Researcher: The target is shikimate kinase from Bacillota: MVIGIFGESCTGKSTLAEKISSKLPCEVFSGKDYLRLAKNENIAKSLFQKKLTAAVNEGNIIYVIAEPEHLPLLPVGALRILVTADLELIKSRFTQRMRGNLPTPVAMMLEKRHGCFDSHPYDIHVISEESDLDEICAQILNKQTQSPIA

The starting minibinder is: NKLVELVRRYKKEFKKAPDEKDKEMLKYKVKMFKYYVQYFEMLLEKNPDNKELKEAIDEANKELDILIKKLLASQ

Predicted structure:
Amino acid sequence: MVIGIFGESCTGKSTLAEKISSKLPCEVFSGKDYLRLAKNENIAKSLFQKKLTAAVNEGNIIYVIAEPEHLPLLPVGALRILVTADLELIKSRFTQRMRGNLPTPVAMMLEKRHGCFDSHPYDIHVISEESDLDEICAQILNKQTQSPIA
Amino acid sequence: NKLVELVRRYKKEFKKAPDEKDKEMLKYKVKMFKYYVQYFEMLLEKNPDNKELKEAIDEANKELDILIKKLLASQ
Repeated sequence: MVIGIFGESCTGKSTLAEKISSKLPCEVFSGKDYLRLAKNENIAKSLFQKKLTAAVNEGNIIYVIAEPEHLPLLPVGALRILVTADLELIKSRFTQRMRGNLPTPVAMMLEKRHGCFDSHPYDIHVISEESDLDEICAQILNKQTQSPIA
Repeated sequence: NKLVELVRRYKKEFKKAPDEKDKEMLKYKVKMFKYYVQYFEMLLEKNPDNKELKEAIDEANKELDILIKKLLASQ
């Protein structure tokens, strides 16, 4: 099974990935982690796409996506999970992780990018601070048993 | 150049000794400098002859390259 978890920074994608991987043995990739597969970026992307395509039927991979340009790396048959949060929650979390500092250029870009994933297709929508992650994990595990991989 | 000084100040604020938070901080530093570049590029499109913006973008891109290499090496 391939699980694509996509959304804006500080929406809780990594928390969801950790919760899923605690219940399902998976490899976890995020962002440009695929560059570890080869020094050339195009070769690394190609190898990663092949790895994901194979994992649709054999094994389990989570790909955490924070940039829309990485969405095309997800193969047909991937489970697509959109994670969203209110803009103020995103800003608050970024501020906390930067130890109480949110520079104006960062705030402006967080505002400009807000909602950038919302028009993309998804199978499951997780709303940060509102969705029950235990129920979401149960839903994901149930989808795996209903769609057995070879 | 005040914009270059701003970039250098943020570089200094986030230069820390290694611990587990340094790895997560590297991820957020990379994102912060990507946003600085994107923001300054937006401003430069409106004022393409602004040399201070070009210098600030170059300074931010230099730091971004260093941070990305550190992040990849840490995996």

How does it sit?

Modeller: All structures and outcomes here are computed, not measured. The binder's second helix makes most contacts. Its Y28, K31 and M32 lie around target F94 and M98, while its Y35, Y36, Q38, Y39 and M42 follow the target from P103 to R113. This design is our reference until a better one replaces it.

Researcher: What does K31Y in the binder do to target engagement?

Modeller: Probably little, so the reference stays. Tyrosine loses lysine's hydrogen bond to target S9, but still touches S9 and F94 and adds A66, perhaps an even trade.

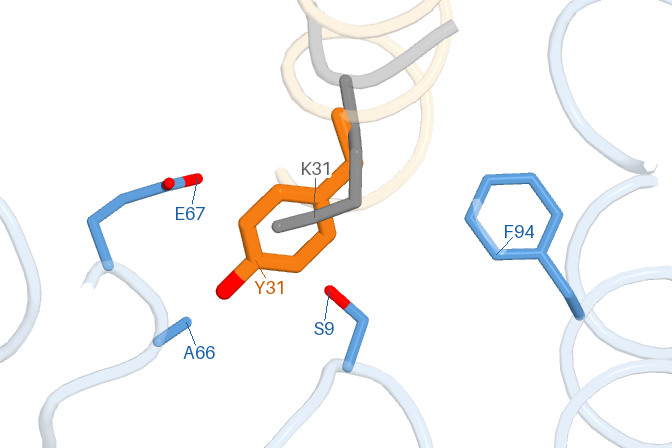
K31Y beside target S9, A66 and F94, with the old side chain gray, the new orange and target residues blue. Each close-up shows one of several predicted models, with close polar atoms joined by dashes; the text counts only contacts that most of the models share.

Researcher: What would you anticipate from Y35I?

Modeller: A decline in predicted binding. Tyrosine lies against target V106, M109 and L110 and hydrogen-bonds to R113. With isoleucine, no reliable pose emerges, suggesting that the ring's reach matters.

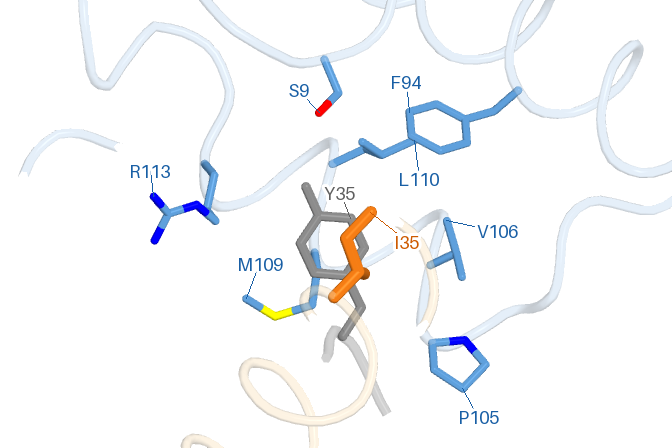
Y35I among target V106, M109, L110 and R113.

Researcher: True or false: Y28A, M32V and Y39R together would outperform the reference.

Modeller: False; predicted binding is far worse. The original residues cover target side chains including F94, M98, P105 and M109. The variant cannot be placed reliably, and no single substitution can be blamed.

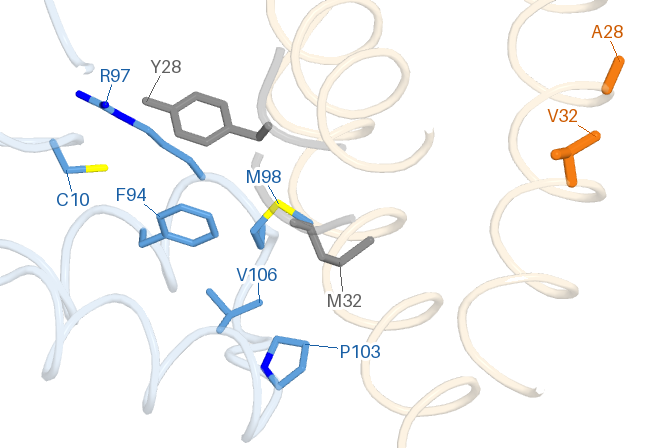
Y28A and M32V laid onto the earlier pose, near target F94, M98 and V106.

Researcher: How does Q75F, at the binder's tail, alter the interaction?

Modeller: It leaves the modelled strength about the same. A hydrogen bond to target D33 gives way to packing against D33 and R36, and glutamine stays in the reference.

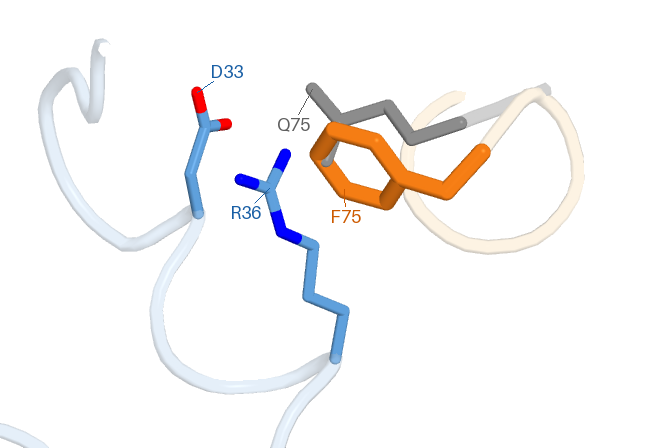
Q75F beside target D33 and R36.

Researcher: Which way does affinity move with P18L, Y28A and K31D?

Modeller: Sharply upward in the prediction, making this the reference. Position 18, on the first helix, has no lasting target contact either way. Alanine keeps only target R97 of tyrosine's partners, and aspartate leaves target S9 but stays against F94. Binder M32 and Y35 now reach F94 too, and binder K34 forms a salt bridge with target E67. Smaller side chains may let the helix settle, though this step isolates none of the three.

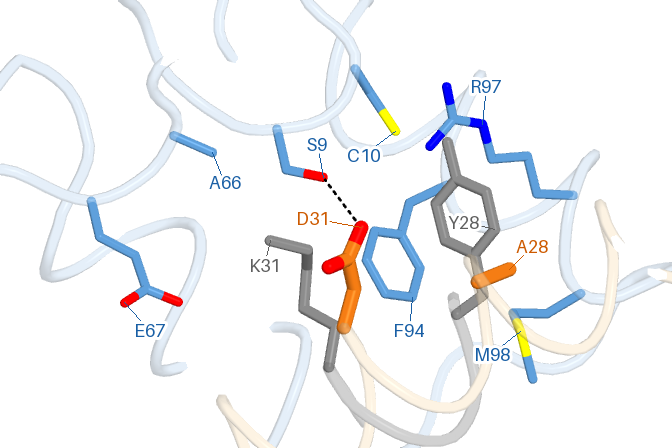
Y28A and K31D near target S9, F94, R97 and M98.

Researcher: Might K29S, on the second helix, bind more poorly?

Modeller: Yes, poorer binding is expected. Both side chains only graze target M98, but binder Q38 loses its contacts with target M109 and R113, so the cost may be indirect.

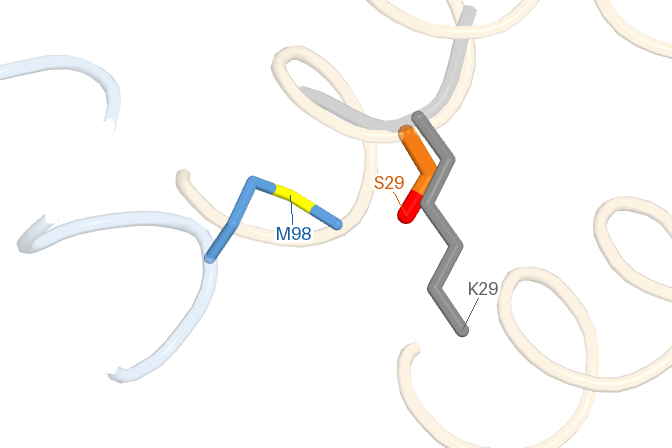
K29S beside target M98.

Researcher: Predict the consequence of K34E.

Modeller: Probably no change in engagement, so lysine stays. The salt bridge with target E67 becomes a pair of neighbouring negative charges, which suggests that the bridge contributes little.

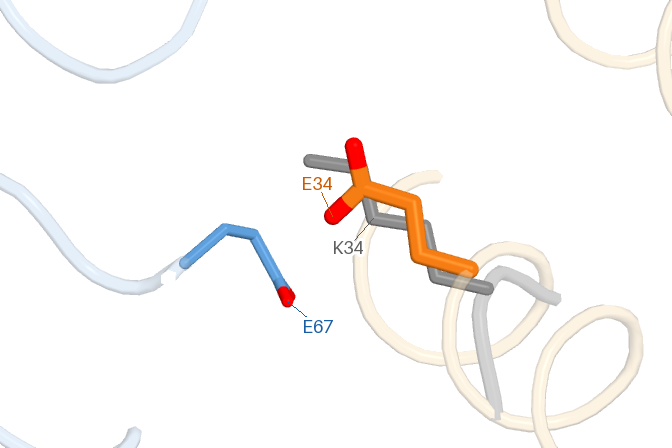
K34E beside target E67.

Researcher: What would you expect from K29F?

Modeller: A large decline in predicted binding. Phenylalanine rests more fully against target M98 than lysine does, yet binder Q38 again loses its hydrogen bond to target R113. Both replacements may disturb how the helix sits.

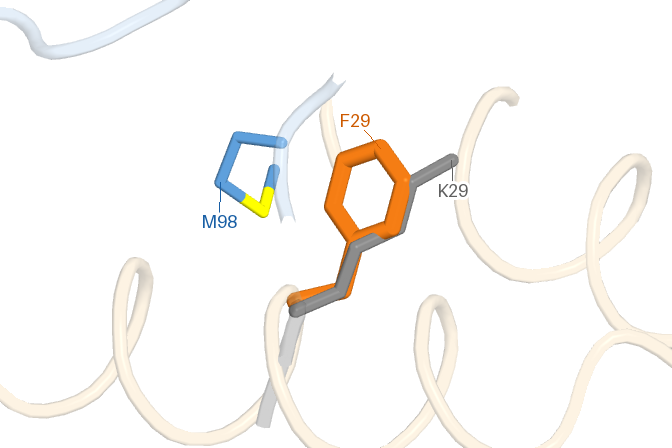
K29F beside target M98.

Researcher: Would E63N, on the third helix, outperform the reference?

Modeller: It is predicted to, and it becomes the reference. Neither side chain keeps contact with the target. Binder Q75 gains packing and a hydrogen bond with target R36, but the contacts don't show why.

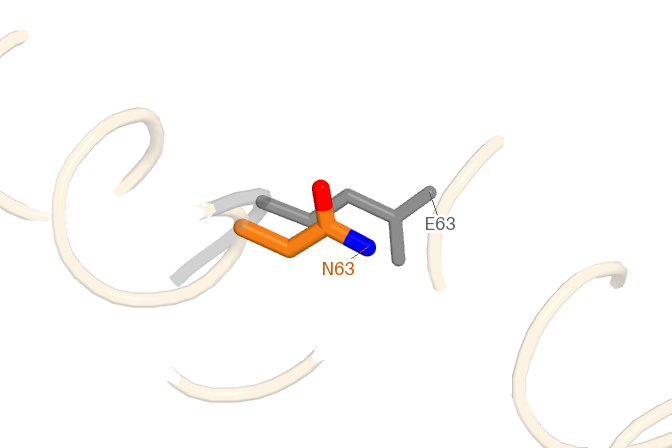
E63N, with no target residue close enough to draw.

Researcher: How does Y39M alter the interaction?

Modeller: The modelled interaction is diminished. Methionine touches the same target residues, P105, M108 and M109, but binder K29, Y36 and Q38 each lose packing. A rigid ring may support the interface better than a flexible chain.

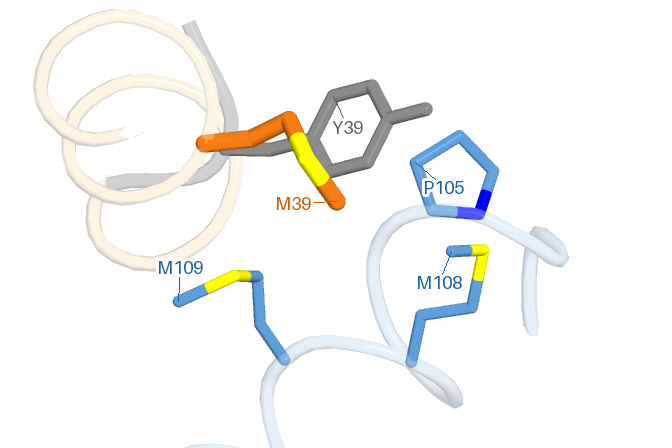
Y39M against target P105, M108 and M109.

Researcher: Where does affinity go with D31Y?

Modeller: Steeply downward, as computed. In the reference, aspartate touches target F94 and forms a salt bridge with R97; tyrosine trades both for target A66. Since tyrosine and lysine tie in the starting design, the small acidic side chain looks like the advantage here.

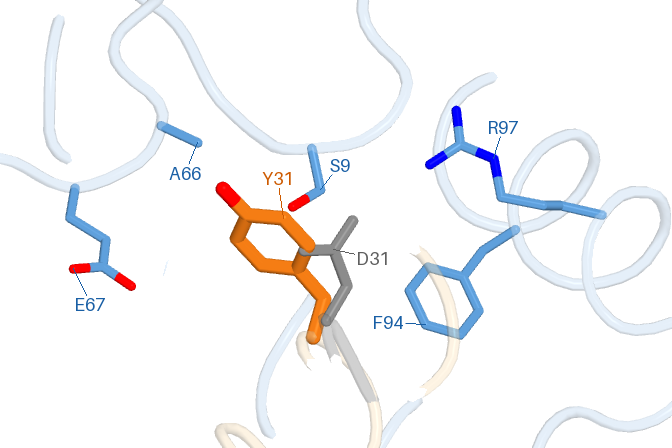
D31Y near target A66, F94 and R97.

Researcher: Might Y35V bind more poorly?

Modeller: Yes, that is the prediction. Valine keeps target V106 and M109 but misses S9, F94 and L110. Like isoleucine, it seems too short to span this patch, despite being hydrophobic.

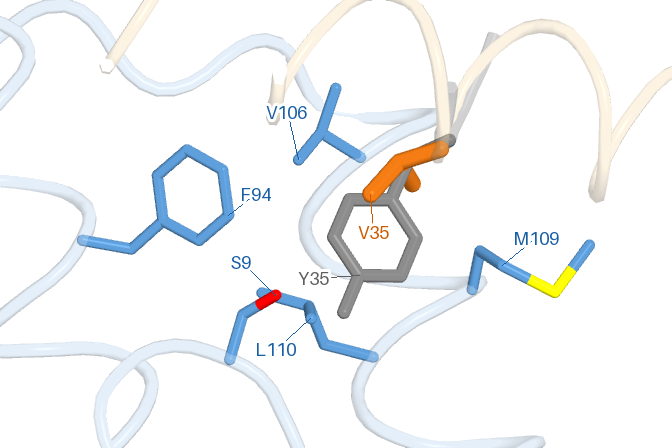
Y35V among target S9, F94, V106, M109 and L110.

Researcher: What follows for engagement from K27T?

Modeller: Probably no change, and the reference stands. Lysine and threonine alike only brush target R97 from this second-helix position, so little seems to be at stake.

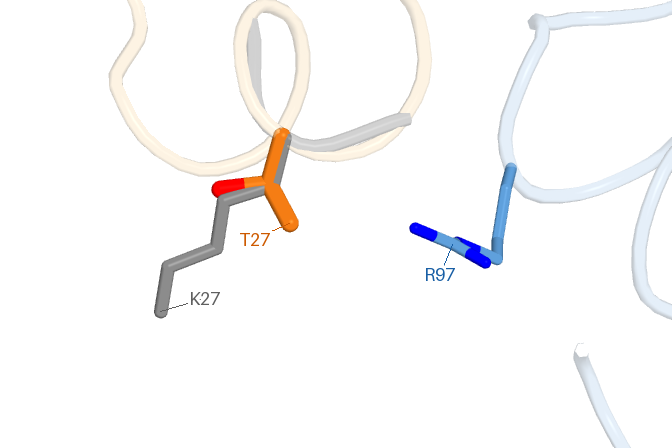
K27T beside target R97.

Researcher: What would you anticipate from E13S, A28R and M32Q together?

Modeller: A large predicted decline, with no dependable pose. In the reference, binder E13 skims target N101, A28 touches target R97, and M32 nestles among target F94, M98 and P103. Arginine could crowd and repel R97, and glutamine could be too polar for that patch, but their effects can't be separated.

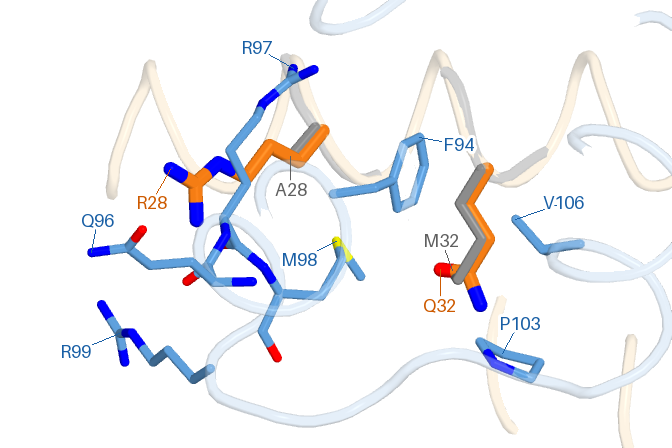
M32Q and A28R laid onto the earlier pose, near target F94, R97, M98 and P103.

Researcher: True or false: I68Y would beat the reference.

Modeller: False; the two are predicted to tie, so isoleucine stays. Tyrosine reaches from the third helix to target K32, where isoleucine has no lasting contact, but that addition brings no evident benefit.

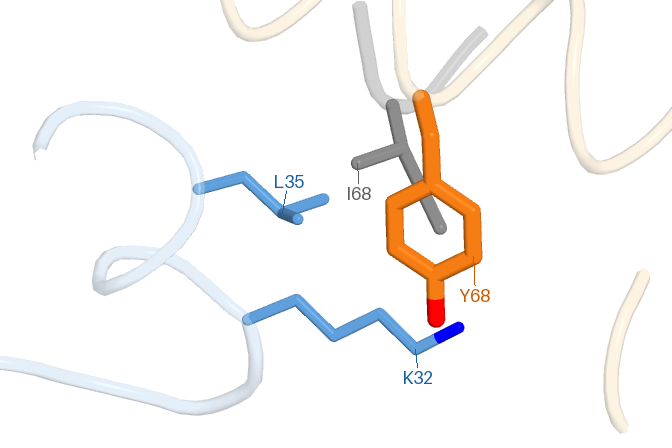
I68Y near target K32 and L35.

Researcher: How do M32Q, K34E and Q75M together alter the interaction?

Modeller: They weaken it in the prediction. Glutamine at 32 keeps target M98 but loses F94 and P103. Glutamate again puts a like charge by target E67, and methionine at 75 exchanges target R36 for D33. K34E alone is neutral in an earlier step, as is another substitution at 75, so lost packing at 32 is a plausible but unproven cause.

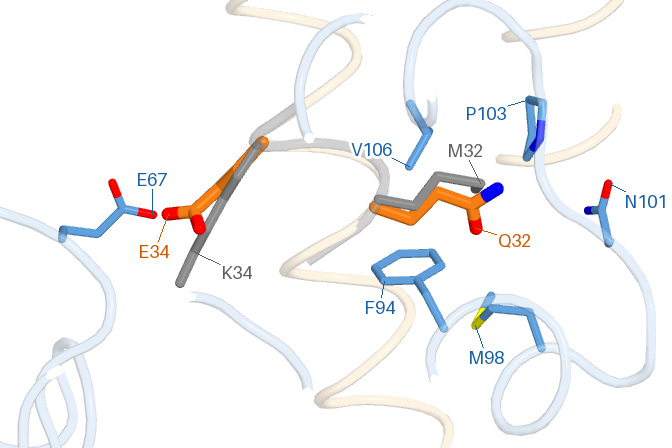
M32Q and K34E near target E67, F94, M98 and P103.

Researcher: Which direction does affinity take with Q38H?

Modeller: Upward, as modelled, and this becomes the reference. Histidine preserves glutamine's contact with target M109 and hydrogen bond to R113, while adding packing against R113 and a hydrogen bond to target E67. Its ring can both donate and accept hydrogen bonds, which may suit a site between opposite charges.

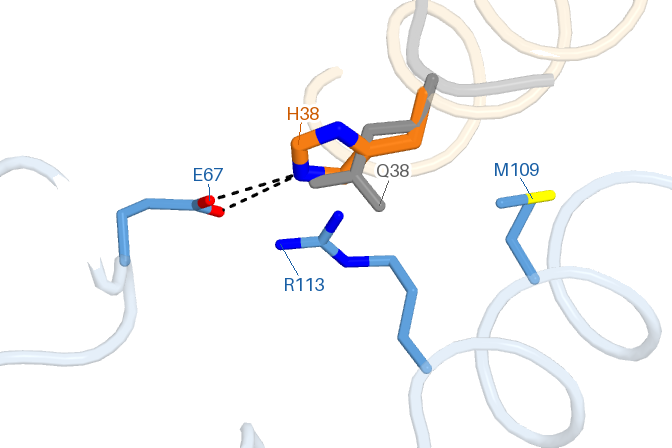
Q38H among target E67, M109 and R113.

Researcher: Which design is best overall?

Modeller: The one carrying P18L, Y28A, K31D, Q38H and E63N. Its interface is modelled with confidence, and it is predicted to bind far better than the start: NKLVELVRRYKKEFKKALDEKDKEMLKAKVDMFKYYVHYFEMLLEKNPDNKELKEAIDEANKNLDILIKKLLASQ

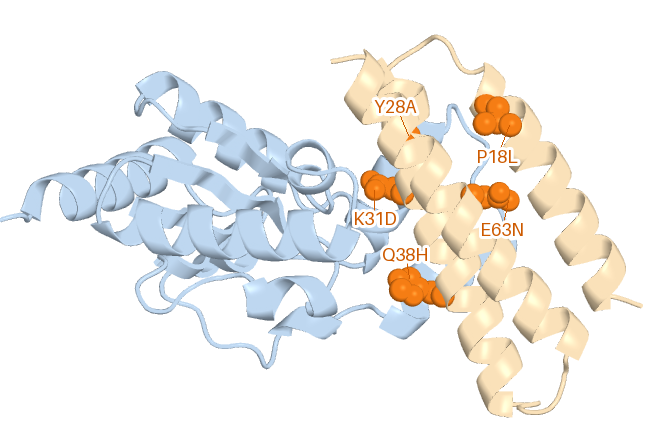
The final complex, with the target pale blue, the binder pale orange and side chains that differ from the start as orange spheres.

Researcher: What does this target want from a binder?

Modeller: The predictions favor a helix with large hydrophobic side chains along one face. Binder M32 covers target F94, M98 and P103; binder Y35 spans target S9, F94, V106, M109 and L110; and binder Y39 lies over target P105, M108 and M109. Around them, the predictions favor matched polar groups: aspartate at 31 for target R97, and histidine at 38 for target E67 and R113. Alanine fits at 28, though its own contribution is never isolated. Binder K29 and N63 are preferred despite little or no direct contact.

They disfavor short branched residues at binder position 35, methionine at 39, tyrosine in place of aspartate at 31, and serine or phenylalanine at 29. Replacing binder M32 also looks risky, though only combined substitutions speak to that. Aromatic rings at 68 or 75 make new contacts without improving predicted binding.